The starting design was a helical minibinder of 63 residues, set against a nucleotidyltransferase from Synechococcales (possibly a single domain of it).

Target sequence: MPGSSLIPAAGVAPVAHRSDVLDRLTTDASTLRGMGLARCAVFGSFARDQAIHPESDVDLLVSFQPGRKDFDAYLELVDHLETILARRVDLVTTEGLSRHLAASVLAEALDVALGA

Starting binder sequence: MSEEEIKEIQEIFYEFLEEVGAPEDKEFVRRFLRGIGNYEEVTKDPKGRRIYRIVMRRYRKRR

Modelled complex:
Amino acid sequence: MPGSSLIPAAGVAPVAHRSDVLDRLTTDASTLRGMGLARCAVFGSFARDQAIHPESDVDLLVSFQPGRKDFDAYLELVDHLETILARRVDLVTTEGLSRHLAASVLAEALDVALGA
Amino acid sequence: MSEEEIKEIQEIFYEFLEEVGAPEDKEFVRRFLRGIGNYEEVTKDPKGRRIYRIVMRRYRKRR
Repeated sequence: MPGSSLIPAAGVAPVAHRSDVLDRLTTDASTLRGMGLARCAVFGSFARDQAIHPESDVDLLVSFQPGRKDFDAYLELVDHLETILARRVDLVTTEGLSRHLAASVLAEALDVALGA
Repeated sequence: MSEEEIKEIQEIFYEFLEEVGAPEDKEFVRRFLRGIGNYEEVTKDPKGRRIYRIVMRRYRKRR
């Protein structure tokens, strides 16, 4: 099959639709939990599944397991997410959400099943 | 980049640190602040590059 959606490290195709984002995150759930992620939701253009362009970022709302959030854990999570999604990721925590127009984000957010 | 733009970017950086927690390395914070307005300087440090991209994306969204 041309265009196989295998997810190796480099050279993986960028997610193009909402379902791509949800599928890759769900497939990577055990790794994400191991990095301290407790909850994850998609918002923005990928949650609406509209107006997605080659330069569109993936907007994610996350929370960390108790005691797992710190400066370095946040950065490592962003780097990992950008690798598996092959797009830039705008990672917003629940603490930061109150500073980023919480009502609109919560209205469109789509939870990702991490098996918690 | 203008002095006003630099101040806005600095404010977003501080908001980011409130959100995720400040790094233990206080010198990183000072280097990042000095590097705002000088892309090559701030991006020499891989951690600085990642933070700068995050902060600039947030800055562009405000406009």

All structures and binding effects described here were computed, not measured.

The binder sat mainly on its first and fourth helices. Its Phe16, Leu17, Val20, Pro23, Phe28, Lys47 and Ile51 gathered around target Phe71, with Phe16 and Val20 also reaching target Tyr74. Binder Glu19 hydrogen-bonded to target Lys69 and Thr93. Along helix 4, binder Lys47, Arg50, Arg53, Arg57 and Lys61 formed salt bridges with the target's acidic Asp72, Asp79, Glu82, Asp57, Asp59 and Asp90, while binder Arg58 hydrogen-bonded to target Tyr74 and the Leu91 backbone.

## Round 1: P23I and K47L

Summary for P23I with K47L: a predicted setback. The variant could not be placed reliably on the target. Binder Pro23, in a loop, had rested against target Phe71, and binder Lys47 had touched Phe71 and Leu75 while pairing with Asp72. Leucine cannot form that salt bridge, and replacing proline loosens a loop, so either edit may have contributed.

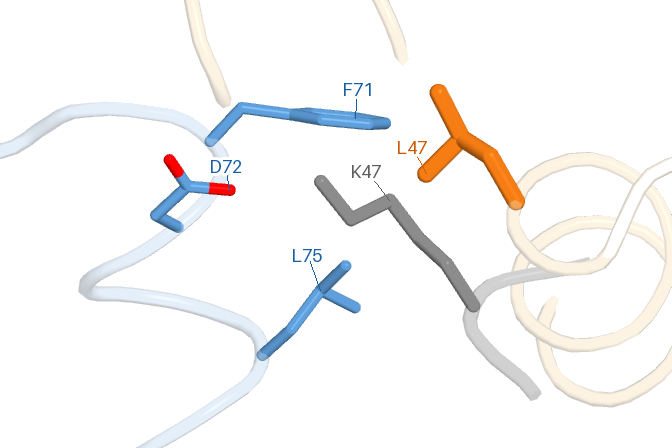
K47L beside target Phe71, Asp72 and Leu75, with the old side chain gray, the new one orange and target residues blue. In every panel, a dashed line is a polar contact in that particular model; the description keeps to bonds found in a majority of the models.

## Round 2: F16L, V20I, A22S and E24L

With F16L, V20I, A22S and E24L, binding was expected to increase relative to the running best. In helix 1, binder Leu16 kept its contacts with target Phe71 and Tyr74, while the larger Ile20 added contact with target Asp70 and a backbone hydrogen bond to Lys69. In the loop, binder Ala22 had only grazed Phe71; Ser22 hydrogen-bonded to its backbone and lay against Asp70. Binder Leu24 reached Phe71, where glutamate had made no lasting contact.

Binder Pro23 and Lys47 left Phe71, and binder Ile54 met Tyr74. A better fit around the target's aromatic pair plausibly explained the gain, though no edit could be credited alone. All four were carried forward.

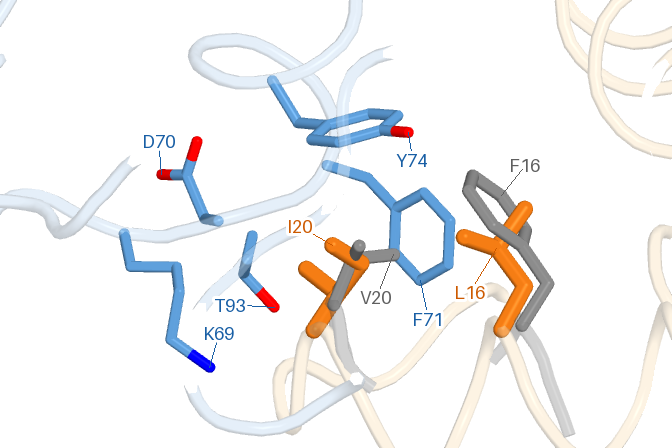
V20I and F16L with target Lys69, Asp70, Phe71, Tyr74 and Thr93.

## Round 3: E19K, I20D, K47Y and I54D

E19K, I20D, K47Y and I54D together made predicted binding much weaker. No dependable pose emerged. Binder Ile20 and Ile54 had both covered target Tyr74, where aspartates would put charge against a largely nonpolar ring. The other edits reversed the charge of binder Glu19, by target Thr93, and removed binder Lys47's means of pairing with target Asp72. Their separate costs could not be untangled.

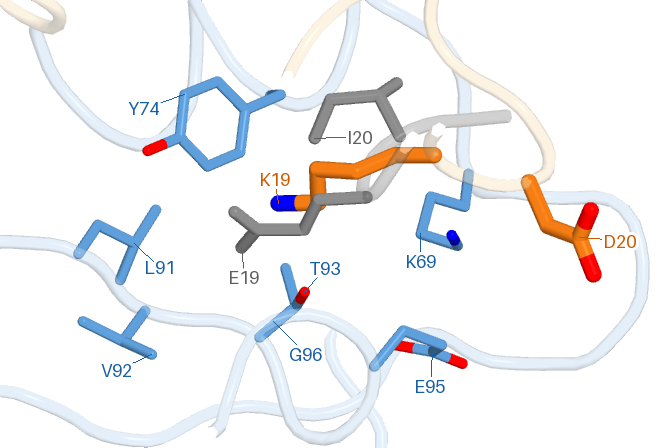
E19K and I20D, laid onto the earlier design's pose, near target Lys69, Tyr74, Thr93 and Glu95.

## Round 4: S22N and R58L

In silico, the affinity of the S22N, R58L variant fell far below the running best. Its position on the target was uncertain. Binder Arg58 had hydrogen-bonded to target Tyr74 and the Leu91 backbone, which a leucine side chain cannot do. Asparagine may also have been too bulky where binder Ser22 met target Asp70 and the Phe71 backbone.

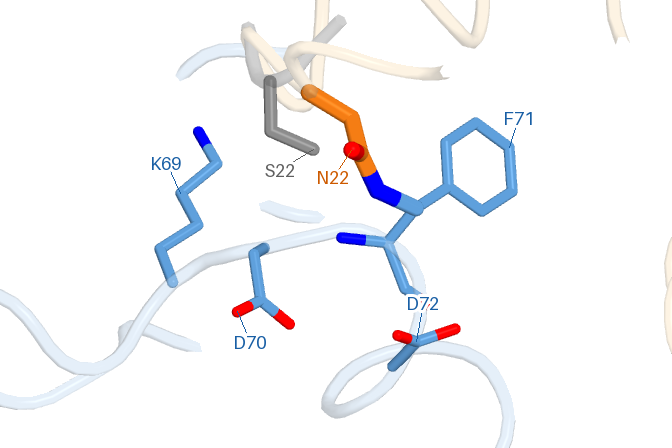
S22N beside target Lys69, Asp70, Phe71 and Asp72.

## Round 5: E19D and R57N

For E19D with R57N, the predicted direction of binding was downward. Binder Asp19 kept hydrogen bonds to target Lys69 and Thr93 and gained a salt bridge with Lys69, but lost the Thr93 backbone bond and sat near the like-charged target Glu95. Binder Arg57 had bridged to target Glu82 and bonded to the Val89 backbone; Asn57 only hydrogen-bonded to target Asp57.

Binder Ile20 also lost its bond to Lys69, and binder Ile54 moved from target Tyr74 to Val78. The shorter side chains seemed to cost more than new contacts repaid, including a bridge from binder Arg58 to target Asp90.

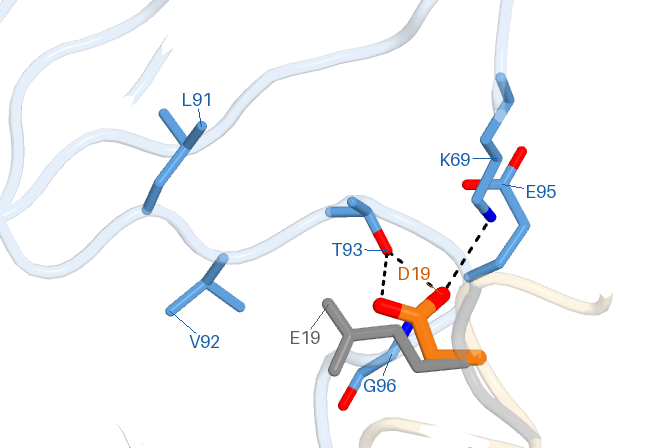
E19D with target Lys69, Thr93, Glu95 and Gly96.

## Round 6: L16I and R53Q

Summary for L16I with R53Q: a large predicted setback. Binder Ile16 still touched target Phe71 but no longer Tyr74, perhaps because isoleucine branches closer to the backbone than leucine. Binder Gln53 gave up arginine's salt bridge with target Glu82 and only brushed Arg88. Relief from the like charge of Arg88 apparently did not offset these losses.

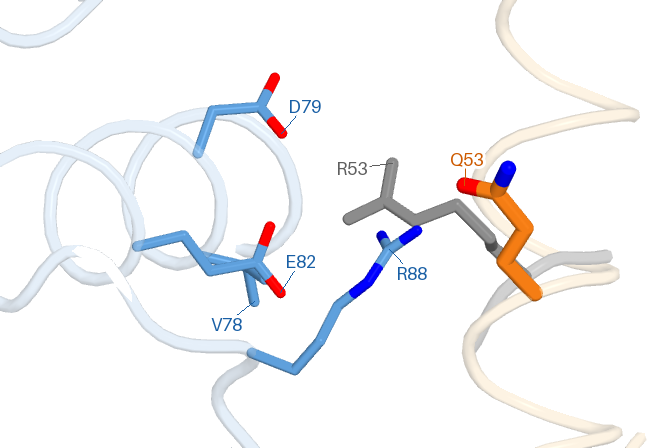
R53Q among target Val78, Asp79, Glu82 and Arg88.

## Round 7: G35D and R53K

Once G35D and R53K were in place, binding was expected to rise above the running best. Binder Lys53 kept the bridge to target Glu82 without arginine's close approach to target Arg88, and binder Lys61 settled against target Asp90. Unlike glutamine, lysine avoided the repulsion while retaining the charge, a plausible source of the gain. Binder position 35, in helix 2, stayed clear of the target, although replacing glycine may have steadied that helix. Both edits were kept.

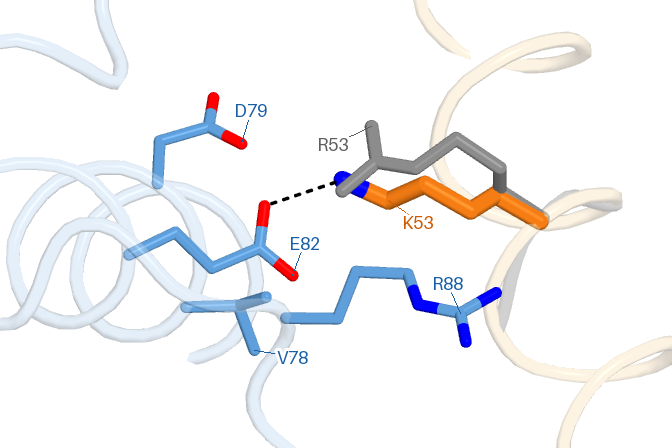
R53K among target Val78, Asp79, Glu82 and Arg88.

## Round 8: E19T and I20K

E19T and I20K weakened modelled binding sharply. The complex had no trustworthy arrangement. Threonine was probably too short to reproduce binder Glu19's hydrogen bonds with target Thr93, and lysine brought a charge where binder Ile20 had covered target Phe71 and Tyr74.

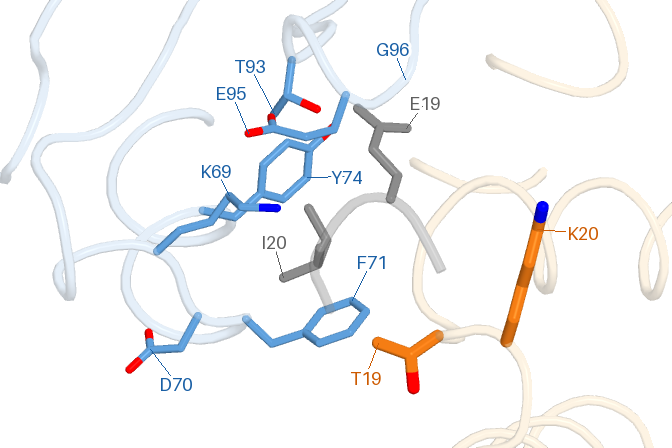
E19T and I20K, laid onto the earlier design's pose, near target Lys69, Phe71, Tyr74 and Thr93.

## Round 9: E27A and R63Q

With E27A and R63Q, computed affinity improved over the running best. Neither binder position, one in helix 2 and one at the C-terminus, held a lasting target contact before or after. The contacts did not explain the gain. Both edits were carried forward.

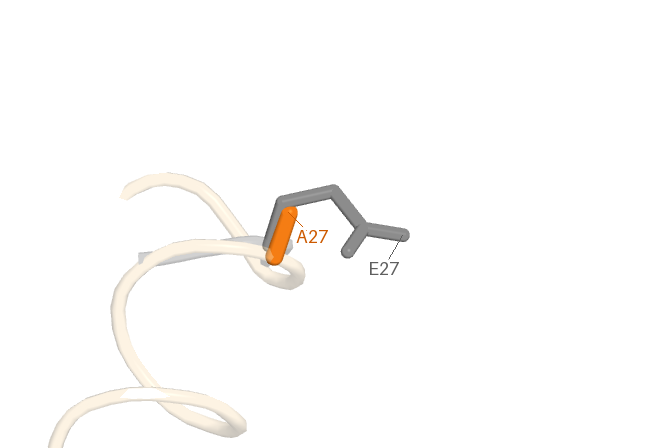
E27A, with no target residue close enough to be drawn.

## Round 10: K7R and L17I

For K7R with L17I, predicted binding moved in neither direction. Binder position 7 stayed away from the target, and binder Ile17 touched target Phe71 as leucine had, consistent with either side chain suiting that ring. Neither edit was adopted here.

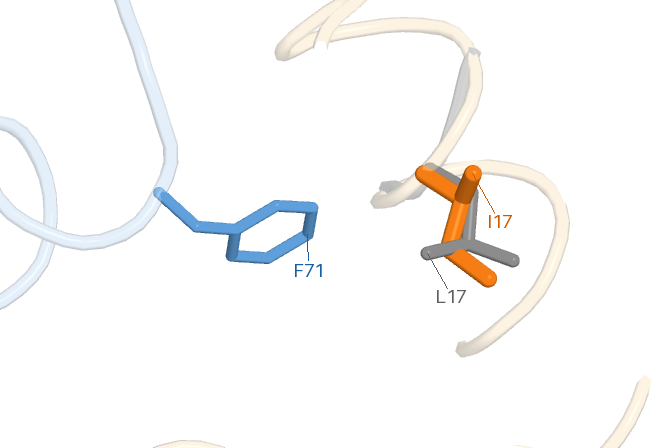
L17I beside target Phe71.

## Round 11: E19R and K61R

Summary for E19R with K61R: a major setback in predicted binding. No credible pose was found. Arginine could not accept the hydrogen bonds that binder Glu19 had taken from target Thr93. At binder position 61, it kept the charge that had paired with target Asp59 and Asp90, so E19R was the likelier cause, though it was not tested alone.

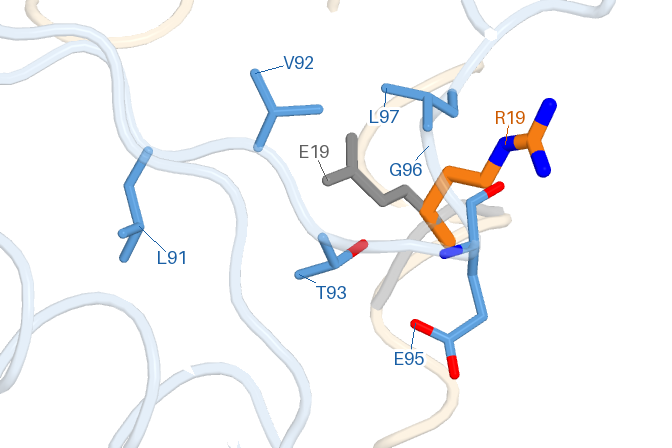
E19R, laid onto the earlier design's pose, near target Val92, Thr93, Glu95 and Gly96.

## Round 12: D25P and I54V

With D25P and I54V, binding was expected to stay about level with the running best. Binder loop position 25 made no lasting target contact either way. Binder Val54, though smaller than isoleucine, still offered a nonpolar surface to target Tyr74. The running best was unchanged.

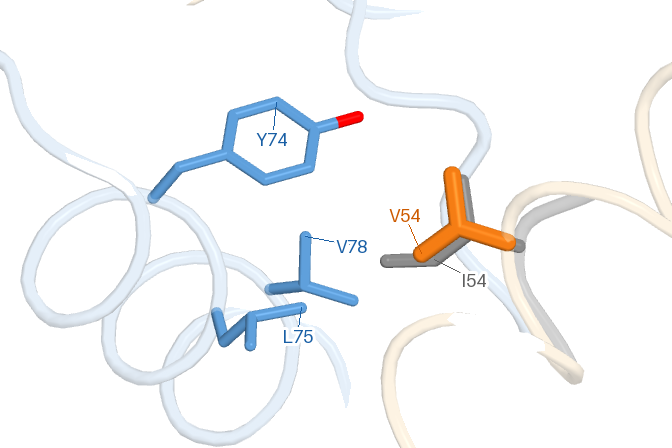
I54V beside target Tyr74, Leu75 and Val78.

## Round 13: E11R and V42I

E11R and V42I made predicted binding essentially no different. These binder positions, in helices 1 and 3, lay outside the interface, which probably explained why even a charge reversal mattered little. Neither edit was kept.

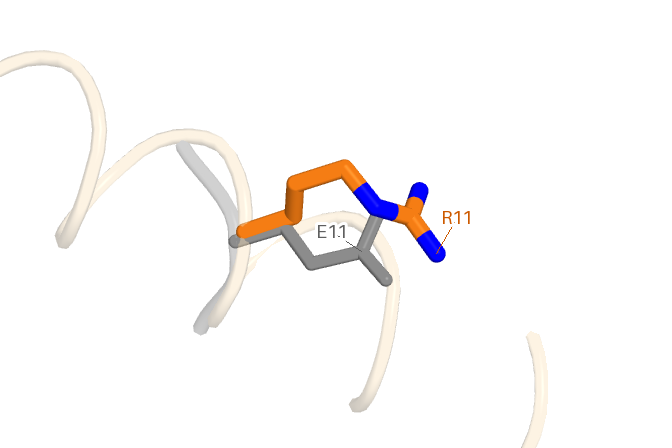
E11R, with no target residue near enough to appear.

## Round 14: L17I and R50H

In silico, affinity with L17I and R50H declined relative to the running best. Binder Ile17 again retained contact with target Phe71. Binder Arg50 had bridged to target Glu76 and Asp79; the shorter, mostly uncharged His50 still touched target Leu75 but replaced those bridges with a hydrogen bond to Asp79. Since L17I had been tolerated in round 10, the lost charge was the more probable cause.

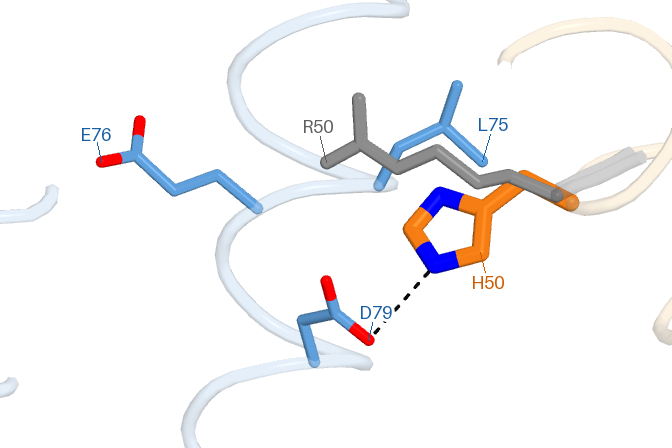
R50H with target Leu75, Glu76 and Asp79.

## Round 15: E19D and G21H

For E19D with G21H, predicted binding went steeply downward. The binder shifted on the target. Its Asp19 lost glutamate's bonds to target Lys69 and Thr93 and was left near the like charge of Glu95. Binder Gly21 had skimmed Lys69, whereas His21 made no lasting contact.

Binder Ile20 lost target Lys69 and Tyr74, and binder Ser22 lost Asp70; new contacts from binder Phe13 and Glu18 apparently did not compensate. Asp19 had stayed in place in round 5, suggesting that replacing the flexible loop glycine contributed to the shift.

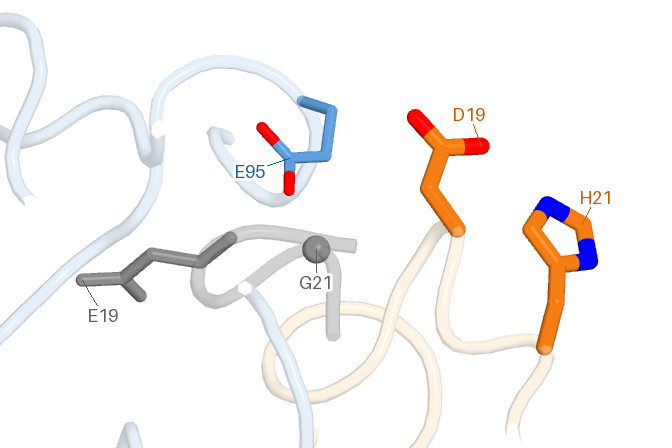
E19D and G21H near target Glu95, with the old binder laid onto the new pose.

## Round 16: I20A and K61E

Summary for I20A with K61E: a severe predicted setback. The binder could not be positioned with confidence. Alanine removed most of the side chain that binder Ile20 had laid against target Phe71 and Tyr74. Glutamate at binder position 61 would face target Asp59 and Asp90 with a like charge. Either could have been costly.

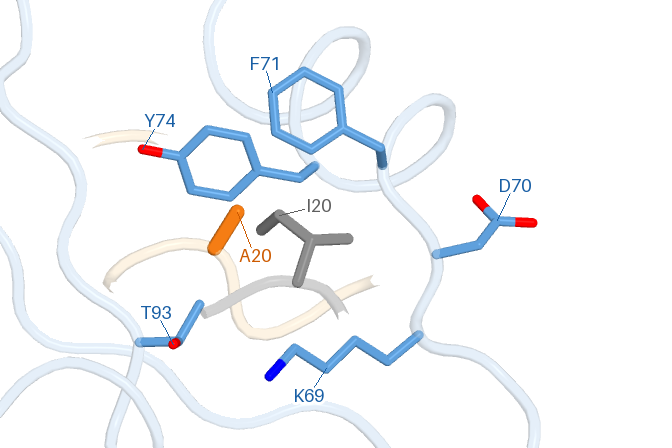
I20A with target Lys69, Asp70, Phe71, Tyr74 and Thr93.

## Round 17: L17I and I54V

With L17I and I54V combined, binding was expected to increase over the running best. Binder Ile17 still touched target Phe71, and binder Val54 still touched Tyr74. Each had appeared in a neutral round with a different partner edit, and the unchanged contacts did not explain this gain. Both were kept.

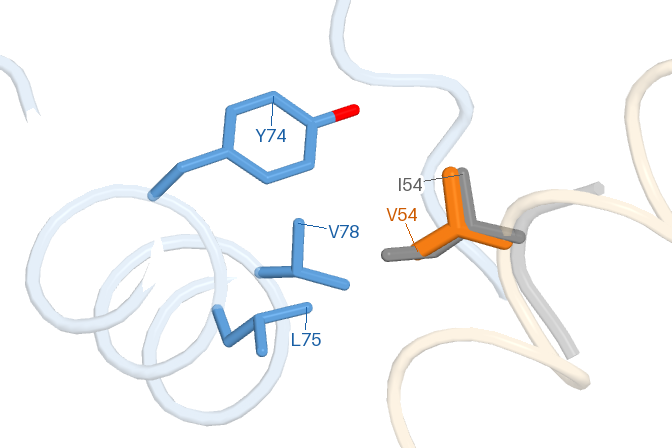
I54V with target Tyr74, Leu75 and Val78.

## The final design

The round 17 variant was the overall best, carrying F16L, L17I, V20I, A22S, E24L, E27A, G35D, R53K, I54V and R63Q. It was predicted to bind far better than the starting design, with a confidently modelled interface.

Final binder sequence: MSEEEIKEIQEIFYELIEEIGSPLDKAFVRRFLRDIGNYEEVTKDPKGRRIYKVVMRRYRKRQ

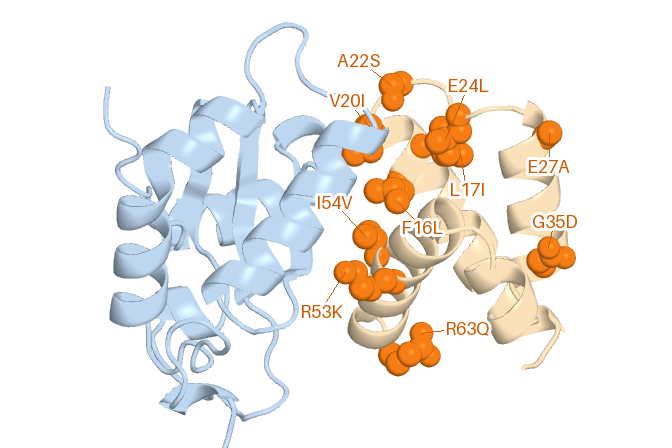
The whole final complex, target pale blue and binder pale orange, with side chains that differ from the start as orange spheres.

## What this target wants

The predictions favored nonpolar cover for target Phe71 and Tyr74, supplied by binder Leu16, Ile17, Ile20, Leu24, Ile51 and Val54. Beside that patch, they favored glutamate at binder position 19 for target Thr93, a small hydrogen-bonding serine at 22, and arginine at 58 for target Tyr74 and the Leu91 backbone.

They also favored long, positive side chains along binder helix 4: Lys47 for target Asp72, Arg50 for Glu76 and Asp79, Lys53 for Asp79 and Glu82, Arg57 for Glu82, and Lys61 for Asp59 and Asp90.

Because edits came in groups, the warnings are inferences. The predictions disfavored variants that replaced binder Glu19 or Gly21, put isoleucine at 16, charged or truncated position 20, put an acid at 54, or stripped positive charge from the target-facing side of helix 4.